The target is the endoribonuclease YbeY from Actinomycetota: MTVQIIDEQGSPVDHGLLGRLAGGVLAGEGYGRNCLVDVTLVPEGQMAEMNFRHRGYRGPTDVLAFPLQVMEPGDGVAGGGESGPPLHLGDIVIAPDYVTRQAARVGTRLSEEMGLMVVHGVLHLLGYRHDSDSEAEVMEQRERRHLAREGLKRR

The starting binder is a nanobody, numbered sequentially along its chain: QVQLVESGGGLVQAGGSLRLSCAASGYKLFLFSMGWYRQAPGKERELVAGINLNLGRKYYADSVKGRFTISRDNAKNTVYLQMNSLKPEDTAVYYCAAIVNYPGDRRYWGQGTQVTVSS

Here is the predicted structure of the unmutated complex.
Amino acid sequence: MTVQIIDEQGSPVDHGLLGRLAGGVLAGEGYGRNCLVDVTLVPEGQMAEMNFRHRGYRGPTDVLAFPLQVMEPGDGVAGGGESGPPLHLGDIVIAPDYVTRQAARVGTRLSEEMGLMVVHGVLHLLGYRHDSDSEAEVMEQRERRHLAREGLKRR
Amino acid sequence: QVQLVESGGGLVQAGGSLRLSCAASGYKLFLFSMGWYRQAPGKERELVAGINLNLGRKYYADSVKGRFTISRDNAKNTVYLQMNSLKPEDTAVYYCAAIVNYPGDRRYWGQGTQVTVSS
């Protein structure tokens, strides 16, 4: 299995759903089962420390991605064989207690918000960006597609 | 901008050991991860070992697991690659890389250092 969920916090989280979503994004974007992604669930305070080092902002955020490879959209289809050595893509870090408050604030289900964070993080590791309106629209379209495979909606 | 300074390569007999070092600097940039890559003649560059600088989590290629160990010195922003039980197949140019979030998630490479393992 190409996805590992590492839970370092106390809020209940559906690990199976997150693993299926992350693996589904990898497969749906053309990457073989030899690609590795770690998803780490952390307390909000730890997220705040990482966010400060990562982006220079104080306070928590919902998800951070720490790539080990520099990928571009479409690389999985163009060159990703299943017979090569394992490709370590990197880490995704999520703060479930922060995501819970976000879900309540915007009126969405926790499973949909957590699912969005995982899908968003993996797409980021695969080179998708949201720096422009056109990039954001592409990424949002991909997010909707990947979430829909598990019966989830994007907010 | 990130600068990477590599050292420790050389010629060694099969079964021997080498330690590579890679110091990263760039006070205005945040580091996400650092890693060692290698490229043998006629082959593509491959990740050998990586470390997430925030989590401390380590990754190894299957071909080097149990023989290579990546480590870091947080105070010096330096990573090391301890290479034990070296094989002729480990002969390659070894590159240090850092991935940083400075517009568009960029990878910065060191100059490379040759490791040659003689039989």

All structures and binding outcomes here are computed predictions, not laboratory measurements.

## Trial 1: G104A

The starting design, our first baseline, has no reliable pose on the target, so its CDR3 residue G104 has no known contacts. Is predicted binding enhanced by the G104A variant?

No, it is essentially unaltered. The alanine only grazes the target's R129, probably too little to anchor the loop. The baseline stays.

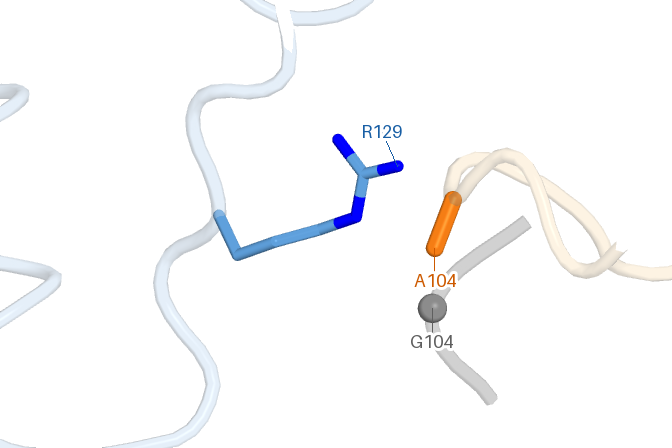
G104A beside the target's R129, with the old binder laid onto the new pose; the old side chain is gray, the new one orange and the target's residues blue. Only one of the repeated predictions is pictured each time, with dashes for its possible hydrogen bonds; only those that persist from model to model count as bonds in the text.

## Trial 2: L55S

The binder's L55, in CDR2, likewise has no established partners. Does L55S favour binding or disfavour it?

The prediction disfavours it, and leucine stays. Serine gives up a hydrophobic side chain, but with the pose still unsettled, no contact explains the loss.

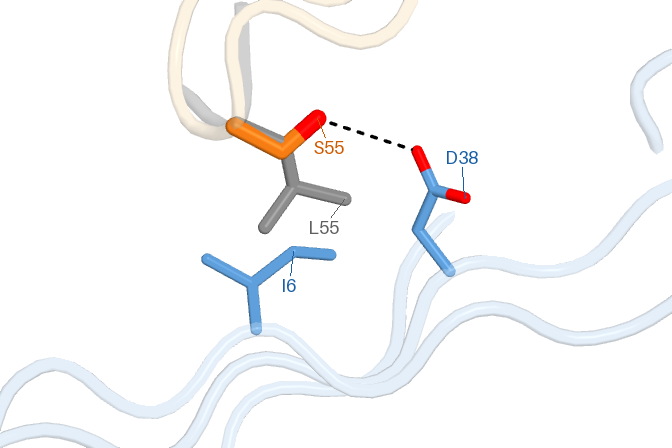
L55S with the target's I6 and D38, the old binder laid onto the new pose.

## Trial 3: N52H and Y59R

Both of these binder positions lie in CDR2, and neither has contacts that can be trusted. Do N52H and Y59R together weaken the interaction?

Yes, the modelled interaction weakens, and the pair is dropped. The pose remains uncertain, and the blame cannot be assigned to either replacement.

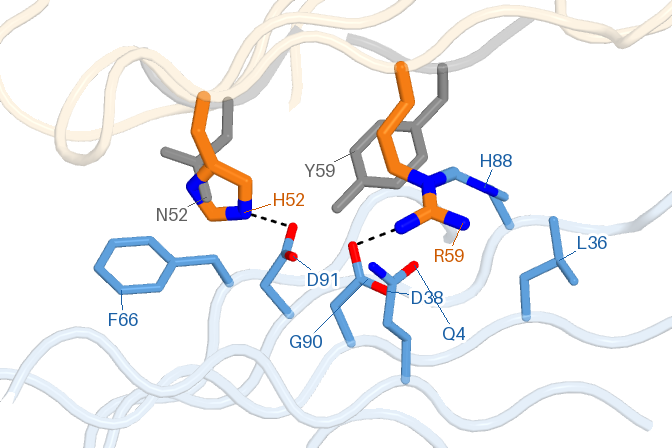
N52H and Y59R with target residues including D38, F66, H88 and D91.

## Trial 4: N52V

Now the binder's N52, still without defined partners, changes alone. Is predicted binding enhanced by the N52V variant?

No, it is diminished, so asparagine stays. Its small polar side chain may suit this position, though no dependable pose shows why.

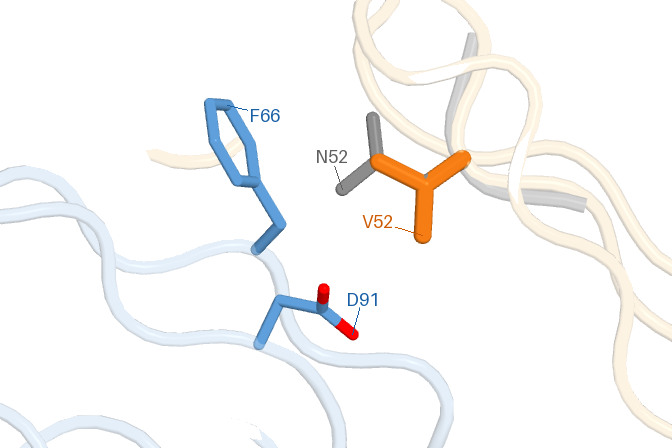
N52V with the target's F66 and D91.

## Trial 5: R107F

The binder's R107 is a long, positively charged CDR3 residue, also with no assignable contacts. Does R107F favour binding or disfavour it?

The prediction favours it strongly, and this becomes the baseline. A credible pose emerges, with F107 resting against L68, Q69 and V70 in a target loop. Leucine and valine make that patch largely hydrophobic, so it plausibly suits an uncharged ring better than arginine.

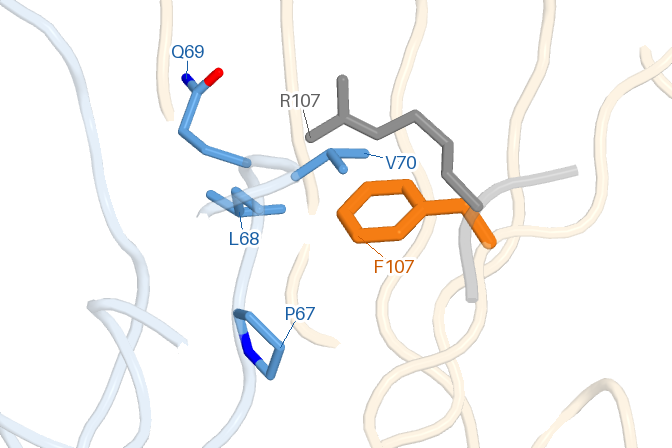
R107F with the target's P67, L68, Q69 and V70.

## Trial 6: L55F

In the baseline pose, the binder's L55 lies against the target's M50, D91 and V93. Does L55F weaken the interaction?

Yes, it is predicted to, and leucine stays. The ring keeps the target's M50 and V93 and reaches T40 and V42, but leaves D91, while CDR1 contacts also shift. With serine having fared worse too, the position seems to prefer a hydrophobic side chain of moderate size.

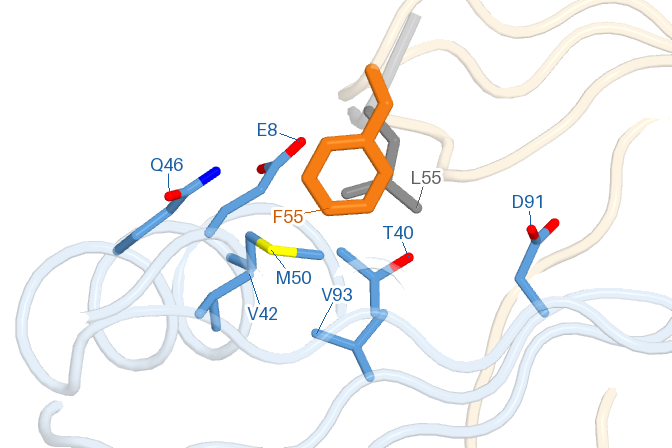
L55F with target residues including T40, V42, M50, D91 and V93.

## Trial 7: S33T and D105N

The binder's S33, in CDR1, skims the target's F66, P67 and L68. Its D105, in CDR3, rests on the target's P67 and hydrogen-bonds to H124. Is predicted binding enhanced by S33T with D105N?

No, it is essentially unaltered, and neither is kept. T33 settles against the target's L68, while N105 stays on P67 and bonds to the backbone of H124. A few CDR1 and CDR2 contacts disappear, so small gains and losses may cancel.

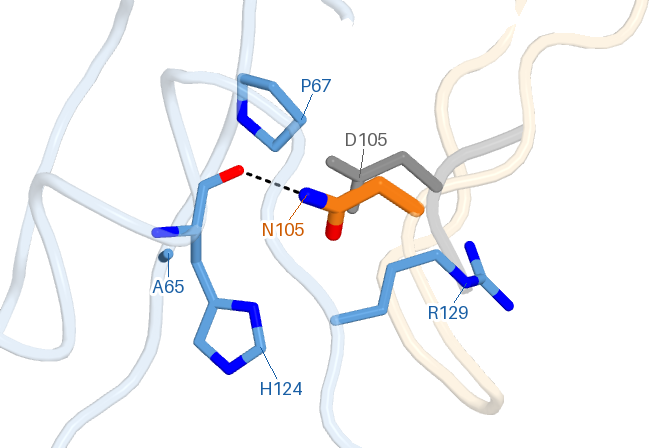
D105N with the target's A65, P67, H124 and R129.

## Trial 8: N54I

The binder's N54, in CDR2, touches M50 and H54 on a target helix and hydrogen-bonds to that histidine. Does N54I favour binding or disfavour it?

The prediction favours it, and I54 joins F107 in the baseline. Isoleucine cannot make the hydrogen bond, but it fits against the target's M50, R53, H54 and F66. The binder's F30 also comes to rest on the target's H54, R55 and G56, although a few other contacts go. Burying nonpolar surface between a methionine and aromatic rings is probably worth more than the lost bond.

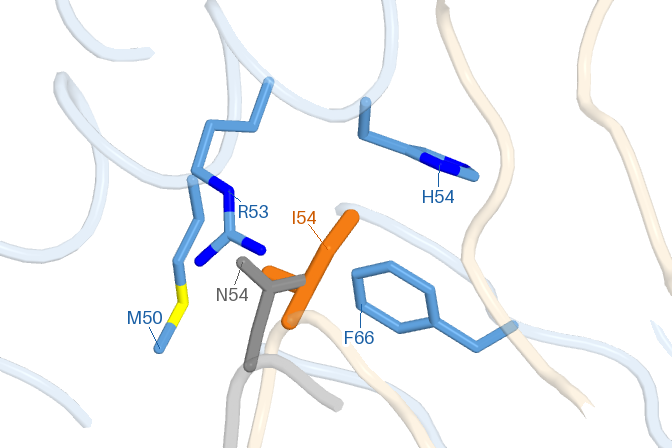
N54I with the target's M50, R53, H54 and F66.

## Trial 9: N101Y and D105F

In CDR3, the binder's N101 lies against the target's H54 and hydrogen-bonds to both its backbone and its side chain, while D105 rests on the target's P67. Do N101Y and D105F weaken the interaction?

No, the modelled interaction is essentially unaffected, and the baseline stays. Y101 covers the target's H54 and R55 without the hydrogen bonds, and F105 covers A65 and P67. Added packing may offset the lost bonds, but the two effects cannot be separated.

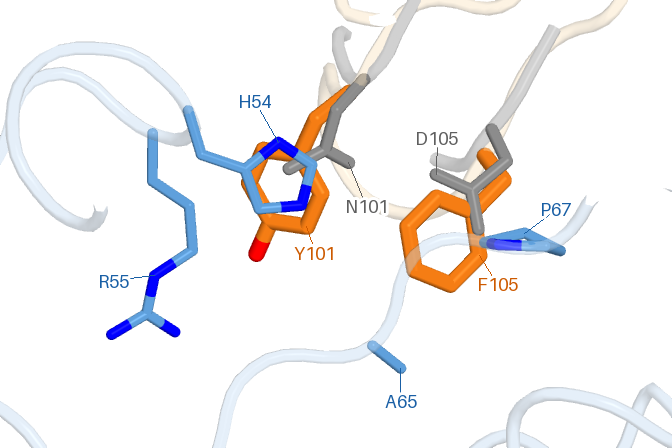
N101Y and D105F with the target's H54, R55, A65 and P67.

## Trial 10: G104H and D105F

The binder's G104 only brushes the target's R129, and its neighbour D105 sits on the target's P67. Is predicted binding enhanced by G104H with D105F?

Yes, it is enhanced, and both enter the baseline. H104 lies against the target's R129 and hydrogen-bonds to D131, while F105 again covers A65 and P67. Histidine offers a flat face and a polar edge, which likely suit this charged loop better than glycine or alanine. Neither replacement is tested alone, so the credit belongs to the pair.

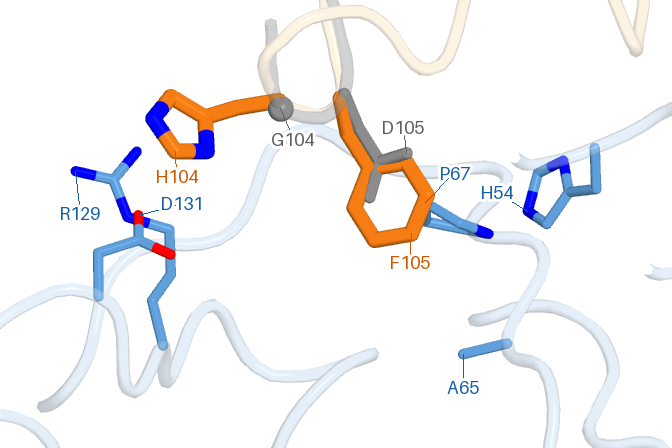
G104H and D105F with the target's H54, A65, P67, R129 and D131.

## Trial 11: F32Y

The binder's F32, in CDR1, nestles against the target's H54, F66 and P67. Does F32Y favour binding or disfavour it?

Neither, the prediction suggests, so F32 stays. Tyrosine keeps all three partners and adds a hydrogen bond to the backbone of the target's P67, while the binder's F105 loses touch with the target's A65. The shared ring seems to do the work, with no net reward for the hydroxyl.

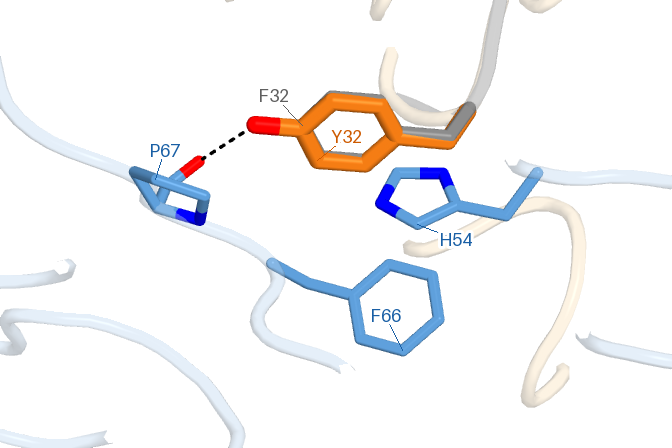
F32Y with the target's H54, F66 and P67.

## Trial 12: F30I and F32M

In CDR1, the binder's F30 covers the target's H54, R55 and G56, and F32 covers H54, F66 and P67. Do F30I and F32M weaken the interaction?

Yes, the predicted interaction weakens sharply, and both phenylalanines stay. I30 reaches only the target's R53, and M32 loses P67. The binder's L53 and N101 also lose hydrogen bonds to the target helix, despite new CDR2 contacts elsewhere. Flat rings may fit around the target's H54 in a way these other hydrophobic shapes cannot, though either replacement could be responsible.

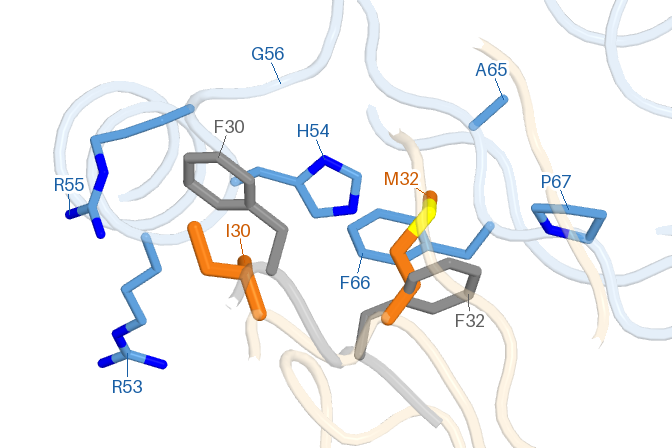
F30I and F32M with target residues including R53, H54, R55, G56, F66 and P67.

## Trial 13: F32Y and F107Q

The binder's F32 rests on the target's H54, F66 and P67, and F107 on L68, Q69 and V70. Is predicted binding enhanced by F32Y with F107Q?

No, it is greatly diminished, and the baseline stays. Y32 keeps its packing but lacks the backbone bond seen earlier, and Q107 holds only the target's V70. The binder's F30 also loses its three partners. Since F32Y alone is tolerated, the cause appears to be F107Q or the combination.

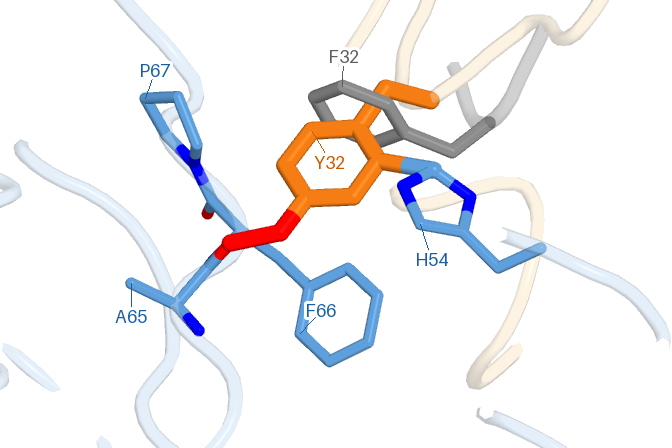
F32Y with the target's H54, A65, F66 and P67.

## Trial 14: P103G

The binder's P103, in CDR3, makes no lasting contact with the target. Does P103G favour binding or disfavour it?

Neither, as modelled, and proline stays. Glycine finds no partner either. The binder's H104 loses its hydrogen bond to the target's D131, perhaps because the loop is looser, which suggests that this bond is not essential.

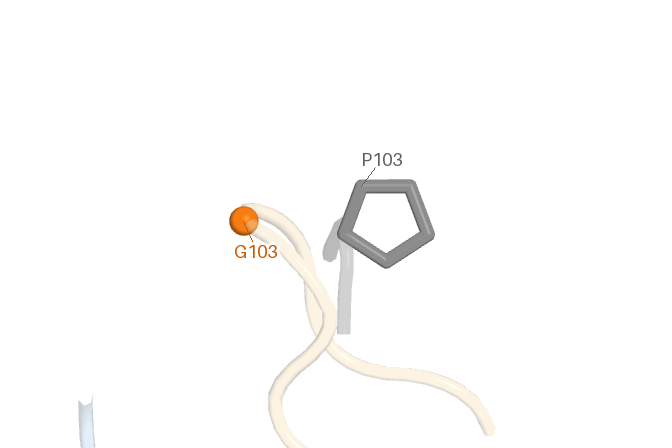
P103G, with no target residue near enough to be drawn.

## Trial 15: F107Q

This time the binder's F107, lying on the target's L68, Q69 and V70, changes alone. Does F107Q weaken the interaction?

No, the predicted interaction is essentially unaffected, and F107 stays. Q107 keeps only the target's V70, while the binder's I99 picks up Q69. The improved interface can apparently spare this ring, and part of the benefit of R107F may have come from removing arginine. The large loss in trial 13 thus seems to require both replacements: two individually tolerated changes need not be tolerated together.

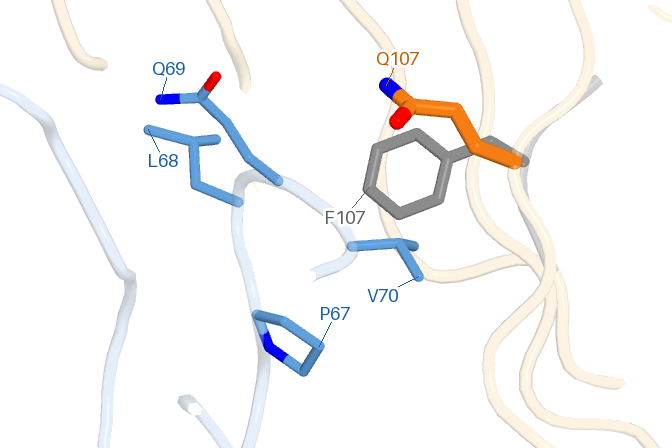
F107Q with the target's P67, L68, Q69 and V70.

## Trial 16: F32Y and R106H

The binder's F32 sits against the target's H54, F66 and P67, whereas R106, in CDR3, has no consistent partner. Is predicted binding enhanced by F32Y with R106H?

No, it is essentially unaltered, and neither is kept. Y32 again bonds to the backbone of the target's P67. H106 stays clear of the target, which probably explains why the pair behaves like F32Y alone.

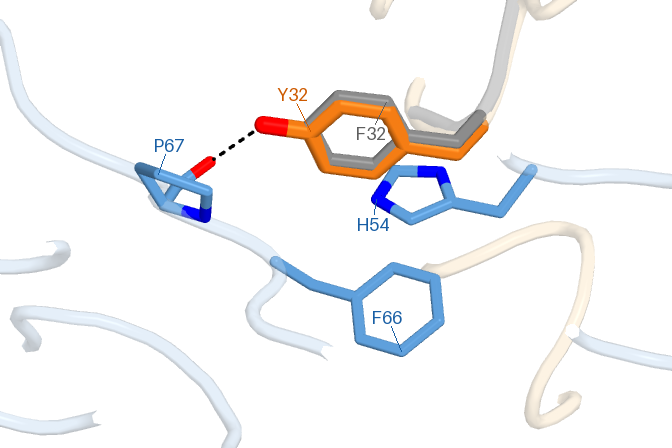
F32Y with the target's H54, F66 and P67.

## Trial 17: F32Y and Y102V

The binder's Y102, in CDR3, makes no stable contact, while F32 has its usual partners, the target's H54, F66 and P67. Does F32Y with Y102V favour binding or disfavour it?

Neither, by the prediction, so the baseline stays. Y32 repeats its packing and backbone bond, and V102 remains off the target. An aromatic ring without a partner appears dispensable, even within a binding loop.

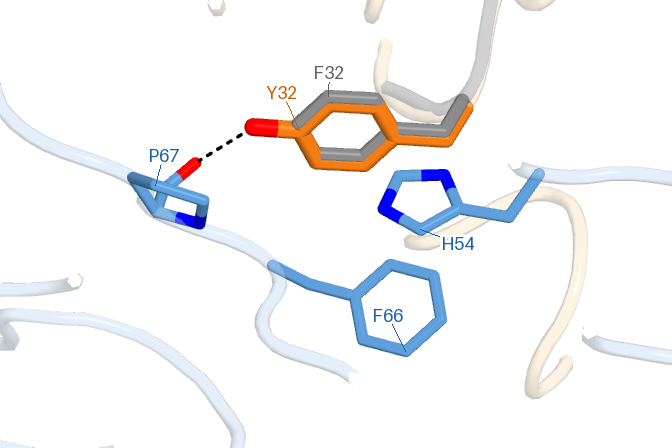
F32Y with the target's H54, F66 and P67.

## Trial 18: R57V

The binder's R57, in CDR2, hydrogen-bonds to the target's T40 and forms a salt bridge with D91, both on strands. Does R57V weaken the interaction?

Yes, the predicted loss is large, and arginine stays. Valine makes neither bond and only just reaches the target's D91. Short and uncharged, it probably leaves that acidic side chain without a compensating charge.

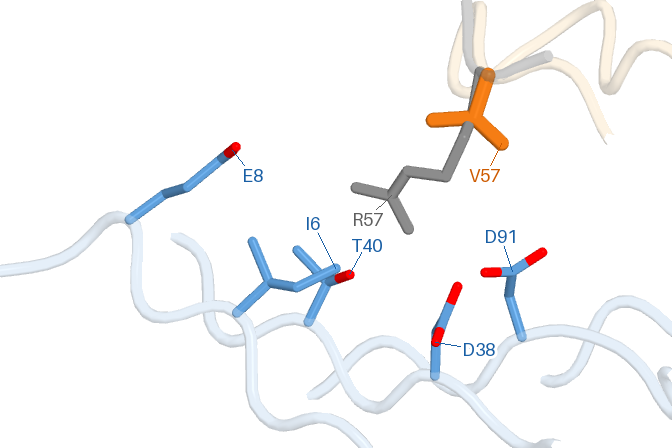
R57V with the target's I6, E8, D38, T40 and D91.

## What the predictions favour

The best design carries N54I, G104H, D105F and R107F. It has a confidently modelled interface and is predicted to bind far better than the start: QVQLVESGGGLVQAGGSLRLSCAASGYKLFLFSMGWYRQAPGKERELVAGINLILGRKYYADSVKGRFTISRDNAKNTVYLQMNSLKPEDTAVYYCAAIVNYPHFRFYWGQGTQVTVSS

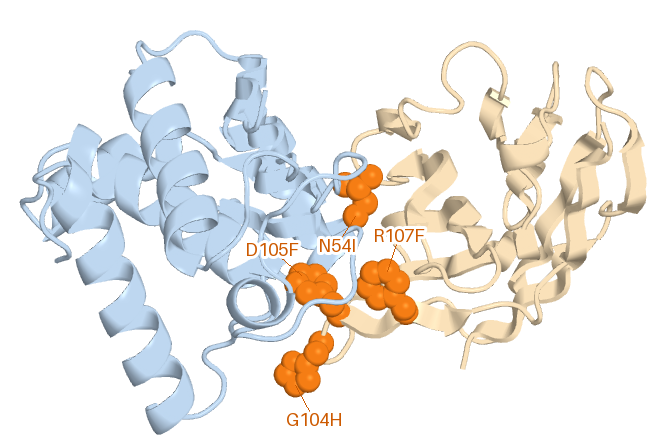
The final complex, with the target pale blue, the binder pale orange and the side chains that differ from the start as orange spheres.

The predictions favour nonpolar packing across the target's helix from M50 to R55 and its stretch from A65 to V70. In the binder, that means aromatic rings at 30 and 32, isoleucine at 54 and leucine at 55. Position 107 does best uncharged, with phenylalanine covering the target's L68 to V70. The binder's H104 and F105, favoured as a pair, extend the interface to the target's R129 and D131 and to A65 and P67.

The target's D91 calls for a positive partner, supplied by the binder's R57 and backed by a hydrogen bond from Y59. The binder's Y37, L53 and N101 add hydrogen bonds to the target, while positions 102, 103 and 106 make no steady contact and tolerate the replacements tried.

The predictions argue against removing the binder's R57, replacing both CDR1 rings with nonaromatic side chains, putting serine or phenylalanine at 55 or valine at 52, and combining F32Y with F107Q.